Antibody Fv variants against a DUF1905 domain-containing protein

The starting design was an antibody Fv set against a DUF1905 domain-containing protein from the Terrabacteria group, with loops from both chains touching it. Every structure and binding effect here was computed rather than measured, so each is a prediction.

Target: MQLVVEGEIFYWRGPAPWHFVAVPPAEAAEIHAVAGAVTYGWGMIPASVHLDRDGATTTWTTSLWPKDGTFIVPIKKAVQDSHELDVGDVLTLRLDIGG

Starting design: VH: QVQLVQSGAEVKKPGASVKVSCKASGYTSTEYTDNWVRQAPRQGLEWMGMINPQYGAIRYAQKFKDRVTMTRDTSTSTVYMELSSLRSEDTAVYYCARADMLDYFGALVYWGQGTLVTVSS VL: DIVMTQTPLSLSVTPGQPASISCRSSESPQFDDDQQSLYWYLHKPGQPPQLLIYLALVRASGVPDRFSGSGSGTDFTLKISRVEAEDVGVYYCMQIAPGSFTFGGGTKVEIK

Folding the sequences together gives this model.
């Protein structure tokens, strides 16, 4: 499954401040529909994430975290540094789930 | 206060099945899984599988996949683990444990008291 | 399948002395490059296991500060700065991987 997700970067607490983009409701519904087939079994969804920005494509693998009835996409520190990202920046992400 | 309360000890003969229950109370989050972990005498902890109540997703450890069935009764907040074709090496204490996905990032935080299952002739 | 190897298998420690327990994974246990999906538990006799450390580094609520976790990649360590009598039990590392949880073989800690 491939999805396009747009959203602002925000903090959510962990052992270090983490940066995330929330999955909008329509896209979250599509993920929920397949979650039972693709989840690790604890509600986290493995995904490949692609960001086209600043003339480059940056790709990373991560797990989408279940939160507040939707999912949140971790934005790794290396990705933030490569594109000088911070809270409030809007990203458009291509997600590849199940493939 | 989160509590996991398991069914009582069982004695079984080889070839039988056992079904252990685990009733949860006091937990208000929806981001969790229920897991089964056993410990045979003089052995380490061994994960057997999990059930995600939100999606009904179930994952079994490869070792137990052909003999274990995990189910849930949402009306009683109870999960079950059934192990079939019992052998003497299945003698163990069986724990249910709840993984907390939000505050502890998947750690098994809440544990039942354990259920001793003894398999003997 | 992922293999988690703990060393040593047992420790006999004089009270007040430090202890160190190693856990090695056949594959790197991580959610992403910044977060290690590695956990430490203590199993005391007659009690269920209890969580000590999550995400390799973070003490769980109520765990004394003499416990600390470290490591990354495939090599992880639990340290007890000064072992007390109440620390007796078997220590397990655990990792989370797709579709499974894997425990290490355990390290028994005893008072000398």
């Amino acid at each position: 499954m491939q999805l396009v997700v747009e959203g602002e970067i925000f903090y959510w607490r962990g052992p270090a401040p983490w940066h995330f983009v929330a999955v909008p409701p329509a896209e979250a519904a599509e993920i929920h529909a397949v979650a039972g087939a693709v989840t690790y079994g604890w509600g986290m969804i493995p995904a490949s994430v692609h960001l086209d920005r600043d003339g480059a494509t940056t790709t990373w693998t991560t797990s989408l975290w279940p939160k507040d009835g939707t999912f949140i996409v971790p934005i790794k520190k290396a990705v933030q540094d490569s594109h000088e990202l911070d809270v409030g920046d809007v990203l458009t992400l291509r997600l590849d789930i199940g493939g | 206060q989160v509590q996991l309360v398991q069914s009582g000890a069982e004695v079984k003969k080889p070839g039988a099945s056992v079904k252990v229950s685990c009733k949860a109370s006091g937990y208000t989050s929806t981001e969790y899984t229920d897991n089964w972990v056993r410990q045979a005498p003089r052995q380490g902890l061994e994960w057997m599988g999990m059930i995600n109540p939100q999606y009904g997703a179930i994952r079994y450890a490869q070792k137990f996949k052909d003999r274990v069935t995990m189910t849930r009764d949402t009306s009683t907040s109870t999960v079950y683990m059934e192990l079939s074709s019992l052998r003497s090496e299945d003698t163990a204490v069986y724990y249910c444990a709840r993984a907390d996905m939000l505050d502890y990032f998947g750690a098994l935080v809440y544990w039942g008291q354990g259920t001793l299952v003894t398999v003997s002739s | 399948d992922i293999v988690m190897t703990q060393t040593p298998l047992s420790l006999s420690v004089t009270p007040g002395q430090p202890a160190s327990i190693s856990c090695r994974s056949s594959e790197s246990p991580q959610f992403d490059d910044d977060q290690q999906s590695l956990y430490w538990y203590l199993h005391k006799p007659g009690q269920p296991p209890q969580l000590l450390i999550y995400l390799a580094l973070v003490r769980a609520s109520g765990v004394p500060d003499r416990f600390s976790g470290s490591g990354s990649g495939t090599d992880f360590t639990l340290k007890i700065s000064r072992v007390e009598a109440e620390d007796v039990g078997v220590y397990y590392c655990m990792q989370i991987a797709p579709g499974s949880f894997t425990f290490g073989g355990g390290t028994k800690v005893e008072i000398k």

Numbering ran sequentially along each chain. Heavy-chain Thr33, Met50 and Met101 and light-chain Ile96 gathered around target Trp42. Heavy-chain Phe105 lay against target Trp12, Trp18 and Trp65, and light-chain Asp33 formed a salt bridge with target Lys76.

1. Heavy-chain L102D replaced a CDR-H3 leucine that rested on target Trp12. Predicted binding improved, and the substitution was kept. Asp102 and neighboring heavy-chain Asp103 both formed salt bridges with target Lys67, although Asp102 also approached the like charge of target Asp68. A polar side chain probably suited this charged patch better than leucine.

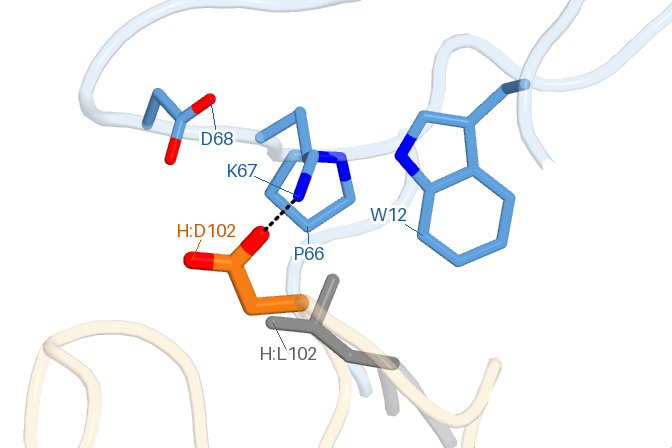
Heavy-chain L102D, with the old side chain gray, the new one orange, and target Trp12, Lys67 and Asp68 blue. Here and below, any dashes link polar atoms that lie close in one sampled model; some don't hold up in repeat predictions, and the text doesn't count them.

2. Heavy-chain M101L + light-chain Q35I changed a methionine touching target Trp42 and Met44 and a glutamine touching target Trp18. The calculation favored the pair, and both were carried forward. Leu101 traded target Met44 for Pro66, while Ile35 added target Phe20 and Pro74. Isoleucine plausibly matched that nonpolar surface, though this variant could not separate the two effects.

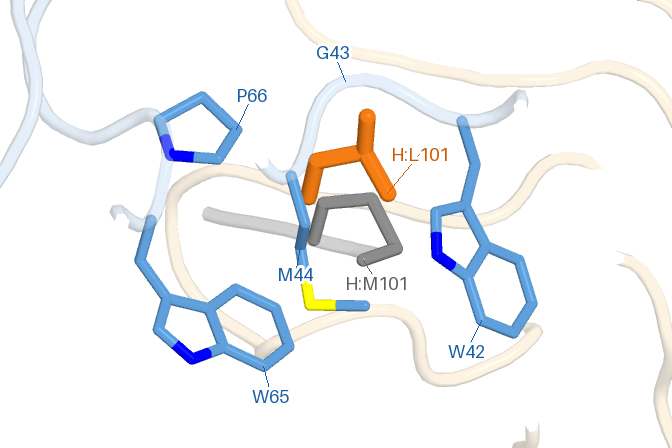
Heavy-chain M101L with target Trp42, Met44 and Pro66.

3. Heavy-chain A57V + light-chain I96L altered residues lying on target Gly41 and Trp42, respectively. The modelled interface improved, and both were retained. Val57 met target Gly36, and Leu96 stayed on target Trp42. A closer nonpolar fit at either site could have been responsible.

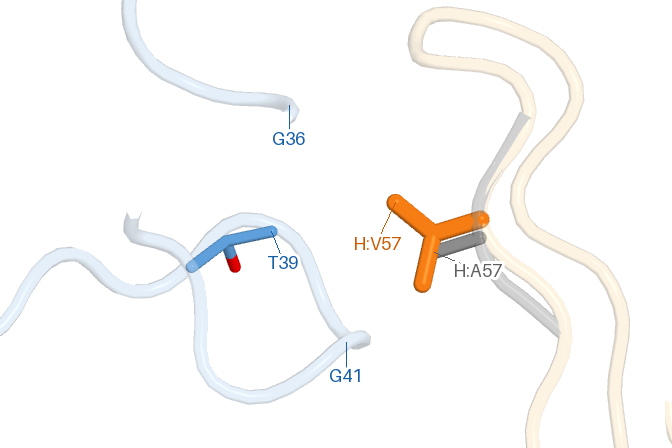
Heavy-chain A57V with target Gly36, Thr39 and Gly41.

4. Heavy-chain L101Y + light-chain A97I replaced a leucine against target Trp42 and Pro66 and an alanine that grazed target Trp42. The pair was predicted to destabilize the complex and was dropped. Tyr101 kept both contacts and hydrogen-bonded to the target Trp42 backbone, while Ile97 gained nothing. Heavy-chain Asp102 lost its salt bridge to target Lys67, perhaps outweighing the new bond.

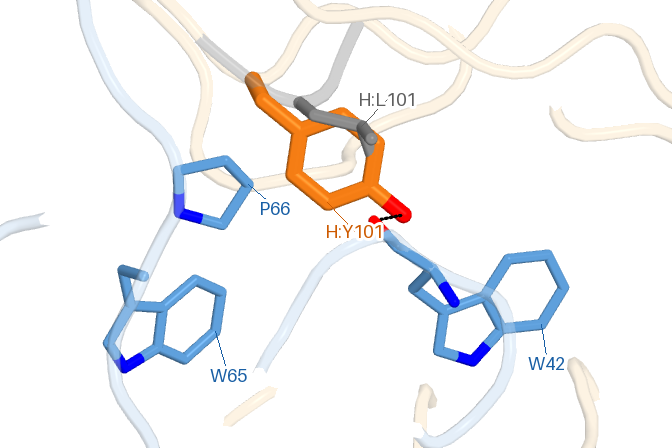
Heavy-chain L101Y with target Trp42, Trp65 and Pro66.

5. Heavy-chain L101K + D103N changed the same leucine and an aspartate salt-bridged to target Arg13 and Lys67. Predicted binding was greatly reduced, and neither was kept. Lys101 still lay on target Trp42 and Pro66, but Asn103 made no lasting contact. Both the lost ion pairs and a charge placed among nonpolar groups may have contributed.

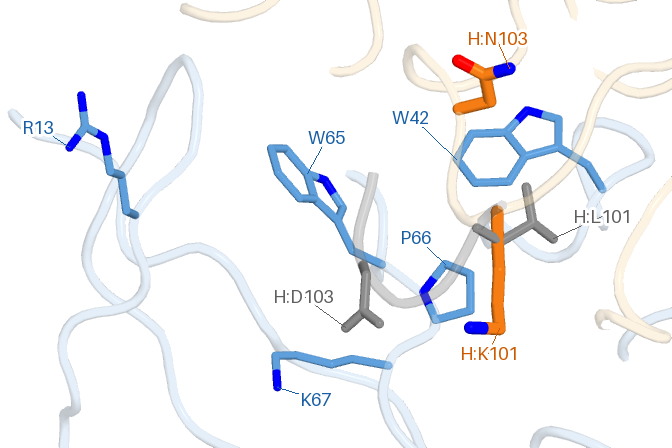
Heavy-chain L101K + D103N with target Arg13, Trp42, Pro66 and Lys67.

6. Heavy-chain L101M put methionine back in place of the leucine on target Trp42 and Pro66. This variant was expected to be a stronger binder and became the best design so far. Met101 touched target Trp42 and Met44, its flexible, unbranched chain probably fitting better. This suggested that light-chain Q35I had supplied the gain in variant 2.

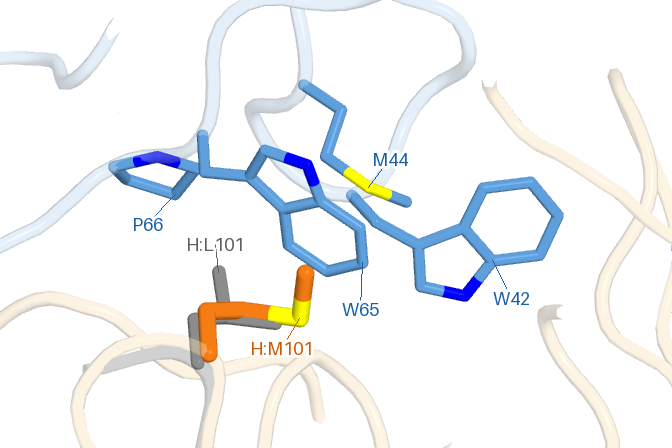
Heavy-chain L101M with target Trp42, Met44 and Pro66.

7. Heavy-chain E31F replaced a CDR-H1 glutamate that touched target Pro66 and hydrogen-bonded to the target Gly69 backbone. Predicted binding was essentially unchanged, so glutamate stayed. Phe31 spread over target His32, Pro66, Lys67 and Gly69, and the extra packing may only have offset the lost hydrogen bond.

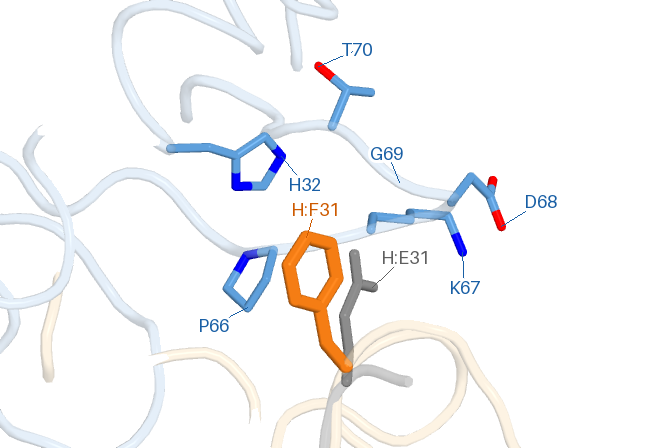
Heavy-chain E31F with target His32, Pro66, Lys67 and Gly69.

8. Light-chain G99L added a side chain where a CDR-L3 glycine brushed target Tyr40 and Trp42. The calculation showed no clear preference, and glycine remained. Leu99 found no steady partner, suggesting that its bulk added nothing to the interface.

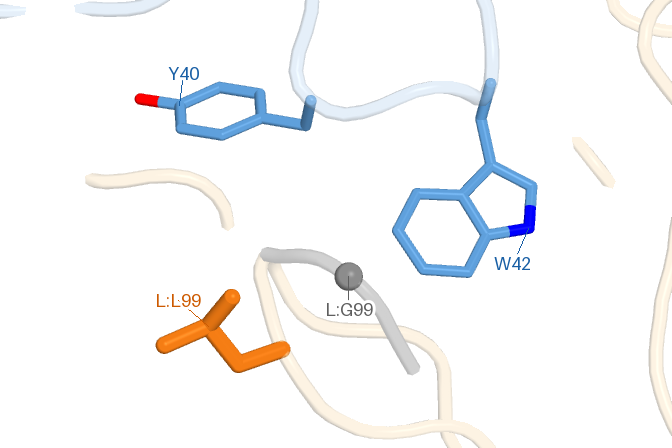
Light-chain G99L with target Tyr40 and Trp42.

9. Light-chain F101A removed a CDR-L3 ring that lay against target Trp42. It was predicted to stabilize the complex and was adopted. Ala101 still touched that tryptophan, which gained packing from heavy-chain framework Trp47 and a hydrogen bond from the light-chain Ala97 backbone. The smaller residue probably let target Trp42 settle between the two chains.

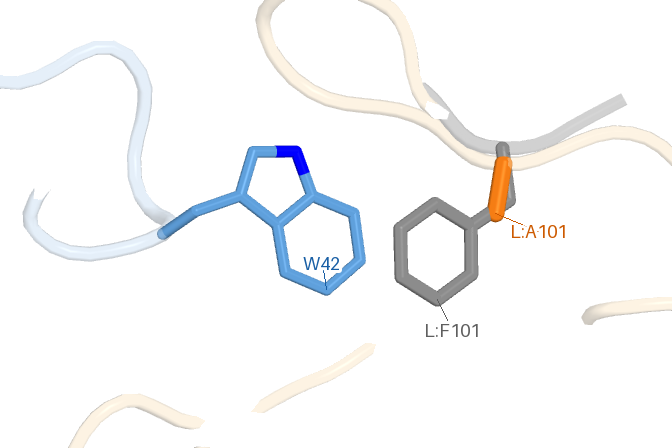
Light-chain F101A with target Trp42.

10. Light-chain L55I reshaped a CDR-L2 leucine resting on target Trp18 and Trp65. The modelled interface was about as good as before, and leucine was retained. Ile55 kept target Trp18 and exchanged Trp65 for Trp12, apparently an even trade between aromatic partners.

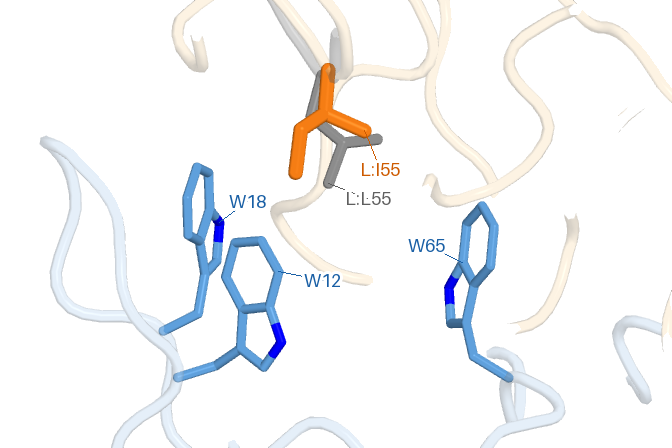
Light-chain L55I with target Trp12, Trp18 and Trp65.

11. Light-chain L57Y replaced a leucine that only skimmed target Pro15, Ala16 and Trp18. Predicted binding stayed level, and the substitution was not kept. Tyr57 packed against all three, while light-chain Leu55 lost target Trp65, so gains and losses may have cancelled.

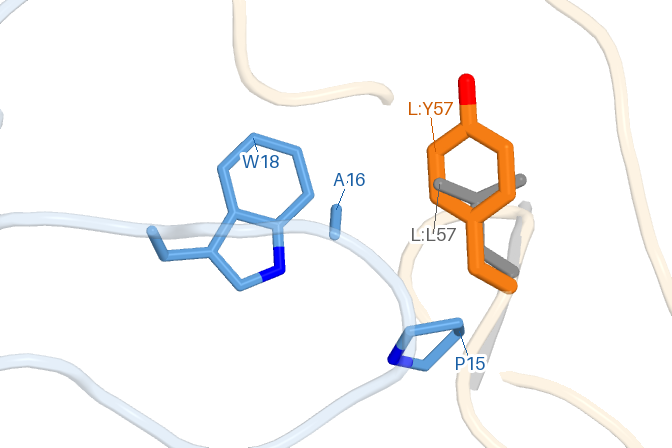
Light-chain L57Y with target Pro15, Ala16 and Trp18.

12. Heavy-chain F105V + light-chain F31T changed two phenylalanines. The first touched target Trp12, Phe20, Trp65 and Ile72; the second touched target Tyr40, Met44 and Ser63, its backbone hydrogen-bonding to that serine. The variant was expected to be a weaker binder and was set aside. Val105 held only the two tryptophans, Thr31 had no stable contact, and light-chain Asp33 lost its salt bridge to target Lys76. The smaller side chains probably could not span these surfaces, though their separate costs were unknown.

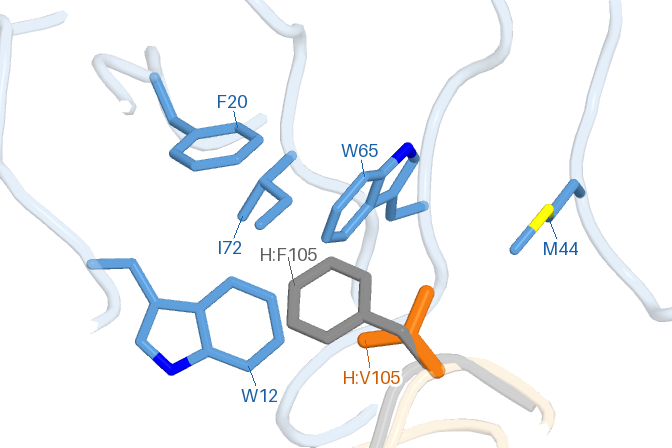
Heavy-chain F105V with target Trp12, Phe20, Trp65 and Ile72.

13. Light-chain P98D replaced a CDR-L3 proline lying on target Tyr40. The calculation disfavored it, so proline stayed. Asp98 still touched the tyrosine, and the contacts did not explain the result. Lost loop rigidity or the cost of partly burying a charge may have mattered.

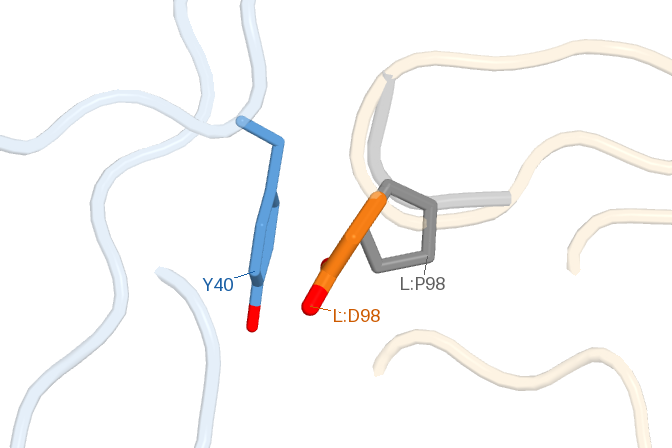
Light-chain P98D with target Tyr40.

14. Light-chain L55V shortened the leucine on target Trp18 and Trp65. Predicted binding was about the same, and leucine again remained. Val55 touched only target Trp18, the partner shared by all three aliphatic residues tried here, which suggested that this contact sufficed.

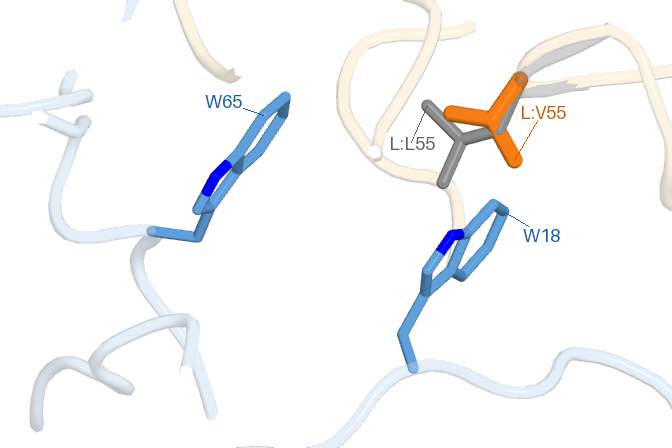
Light-chain L55V with target Trp18 and Trp65.

15. Heavy-chain E31N exchanged the glutamate against target Pro66 for a shorter, neutral residue. It was predicted neither to stabilize nor to destabilize the complex and was not adopted. Asn31 kept the contact. Together with variant 7, this implied that the position did not need a charge.

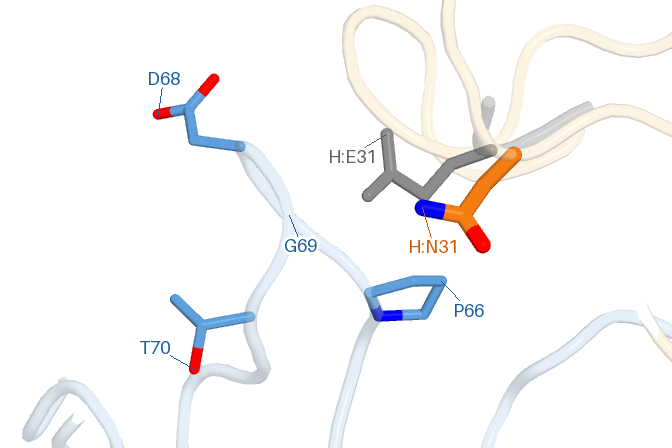
Heavy-chain E31N with target Pro66, Asp68 and Gly69.

16. Heavy-chain M101W + D102R replaced the methionine on target Trp42 and Met44 and an aspartate that touched target Lys67 and hydrogen-bonded to the target Asp68 backbone. Predicted binding was effectively unchanged, and neither was carried forward. Trp101 added target Trp65 and Pro66, and Arg102 formed a salt bridge with target Asp68. Heavy-chain Asp103 lost its bridge to target Lys67, possibly cancelling those gains.

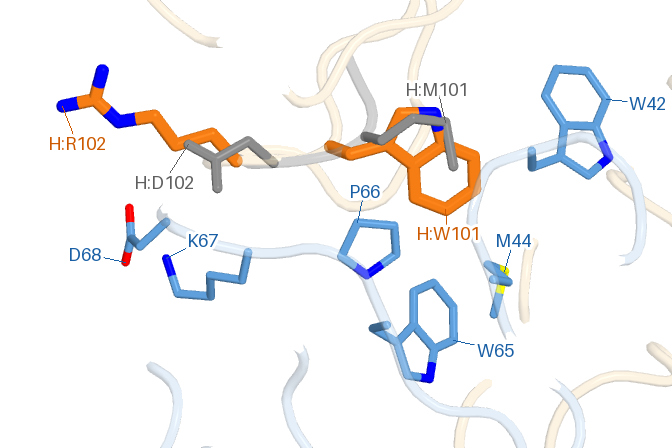
Heavy-chain M101W + D102R with target Trp42, Trp65, Lys67 and Asp68.

17. Heavy-chain Y104F removed the hydroxyl from a CDR-H3 tyrosine with no persistent target contact. The modelled interface neither improved nor deteriorated, and tyrosine stayed. Phe104 was equally unengaged, so the hydroxyl probably played little part.

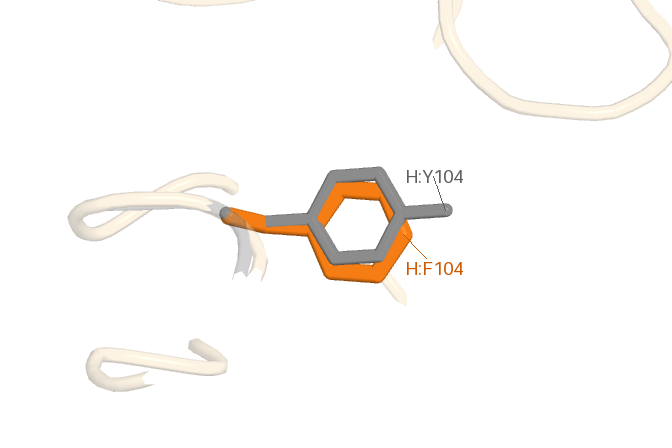
Heavy-chain Y104F, with no target residue close enough to be drawn.

18. Heavy-chain D102S + light-chain D33P changed the aspartate beside target Lys67 and Asp68 and the one salt-bridged to target Lys76. The calculation placed this variant level with the best design so far, and it was not kept. Ser102 hydrogen-bonded to target Lys67 and Asp68, while Pro33 touched target Lys76 without an ion pair. Relief of repulsion at one site may have balanced lost attraction at the other.

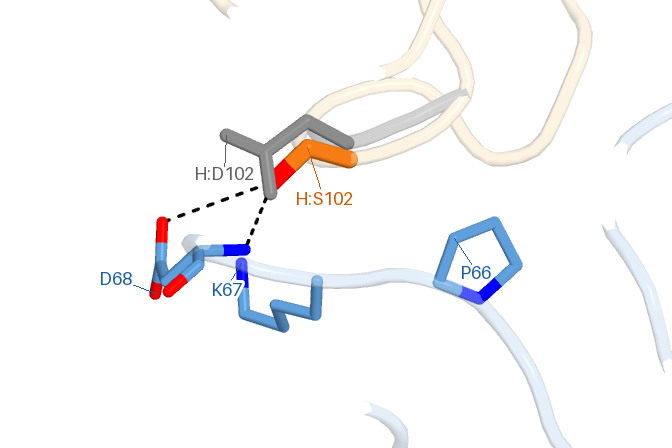
Heavy-chain D102S with target Pro66, Lys67 and Asp68.

The best design overall was variant 9, which carried heavy-chain A57V + L102D and light-chain Q35I + I96L + F101A. It was expected to be a much stronger binder than the starting design, and its interface was modelled with confidence.

Final design: VH: QVQLVQSGAEVKKPGASVKVSCKASGYTSTEYTDNWVRQAPRQGLEWMGMINPQYGVIRYAQKFKDRVTMTRDTSTSTVYMELSSLRSEDTAVYYCARADMDDYFGALVYWGQGTLVTVSS VL: DIVMTQTPLSLSVTPGQPASISCRSSESPQFDDDIQSLYWYLHKPGQPPQLLIYLALVRASGVPDRFSGSGSGTDFTLKISRVEAEDVGVYYCMQLAPGSATFGGGTKVEIK

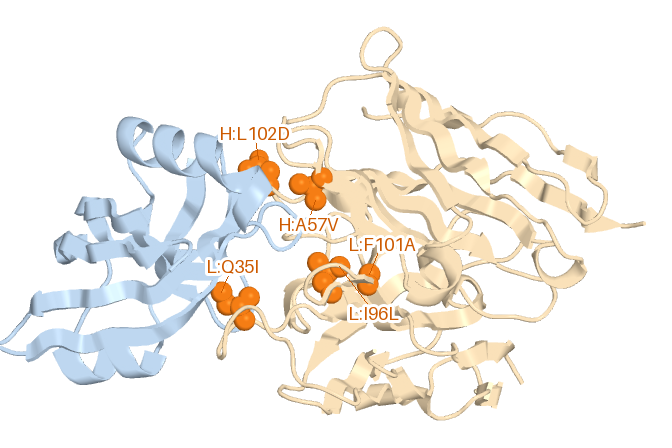
The final complex, with the target pale blue, the binder pale orange and side chains that differ from the start as orange spheres.

The predictions favored a roomy nonpolar pocket for target Trp42, with methionine over leucine at heavy-chain 101 and alanine over phenylalanine at light-chain 101. Across the target's other aromatic surfaces, they favored phenylalanines at heavy-chain 105 and light-chain 31, tested only together, along with proline at light-chain 98 and probably isoleucine at light-chain 35. Near target Lys67 and Asp68, they favored a polar residue at heavy-chain 102 and probably aspartate at 103. Heavy-chain 31 and 104 and light-chain 55, 57 and 99 tolerated the substitutions tried without predicted benefit. The changes to avoid were shrinking both phenylalanines, placing aspartate at light-chain 98, combining heavy-chain Tyr101 with light-chain Ile97 and, above all, pairing lysine at heavy-chain 101 with loss of the charge at heavy-chain 103.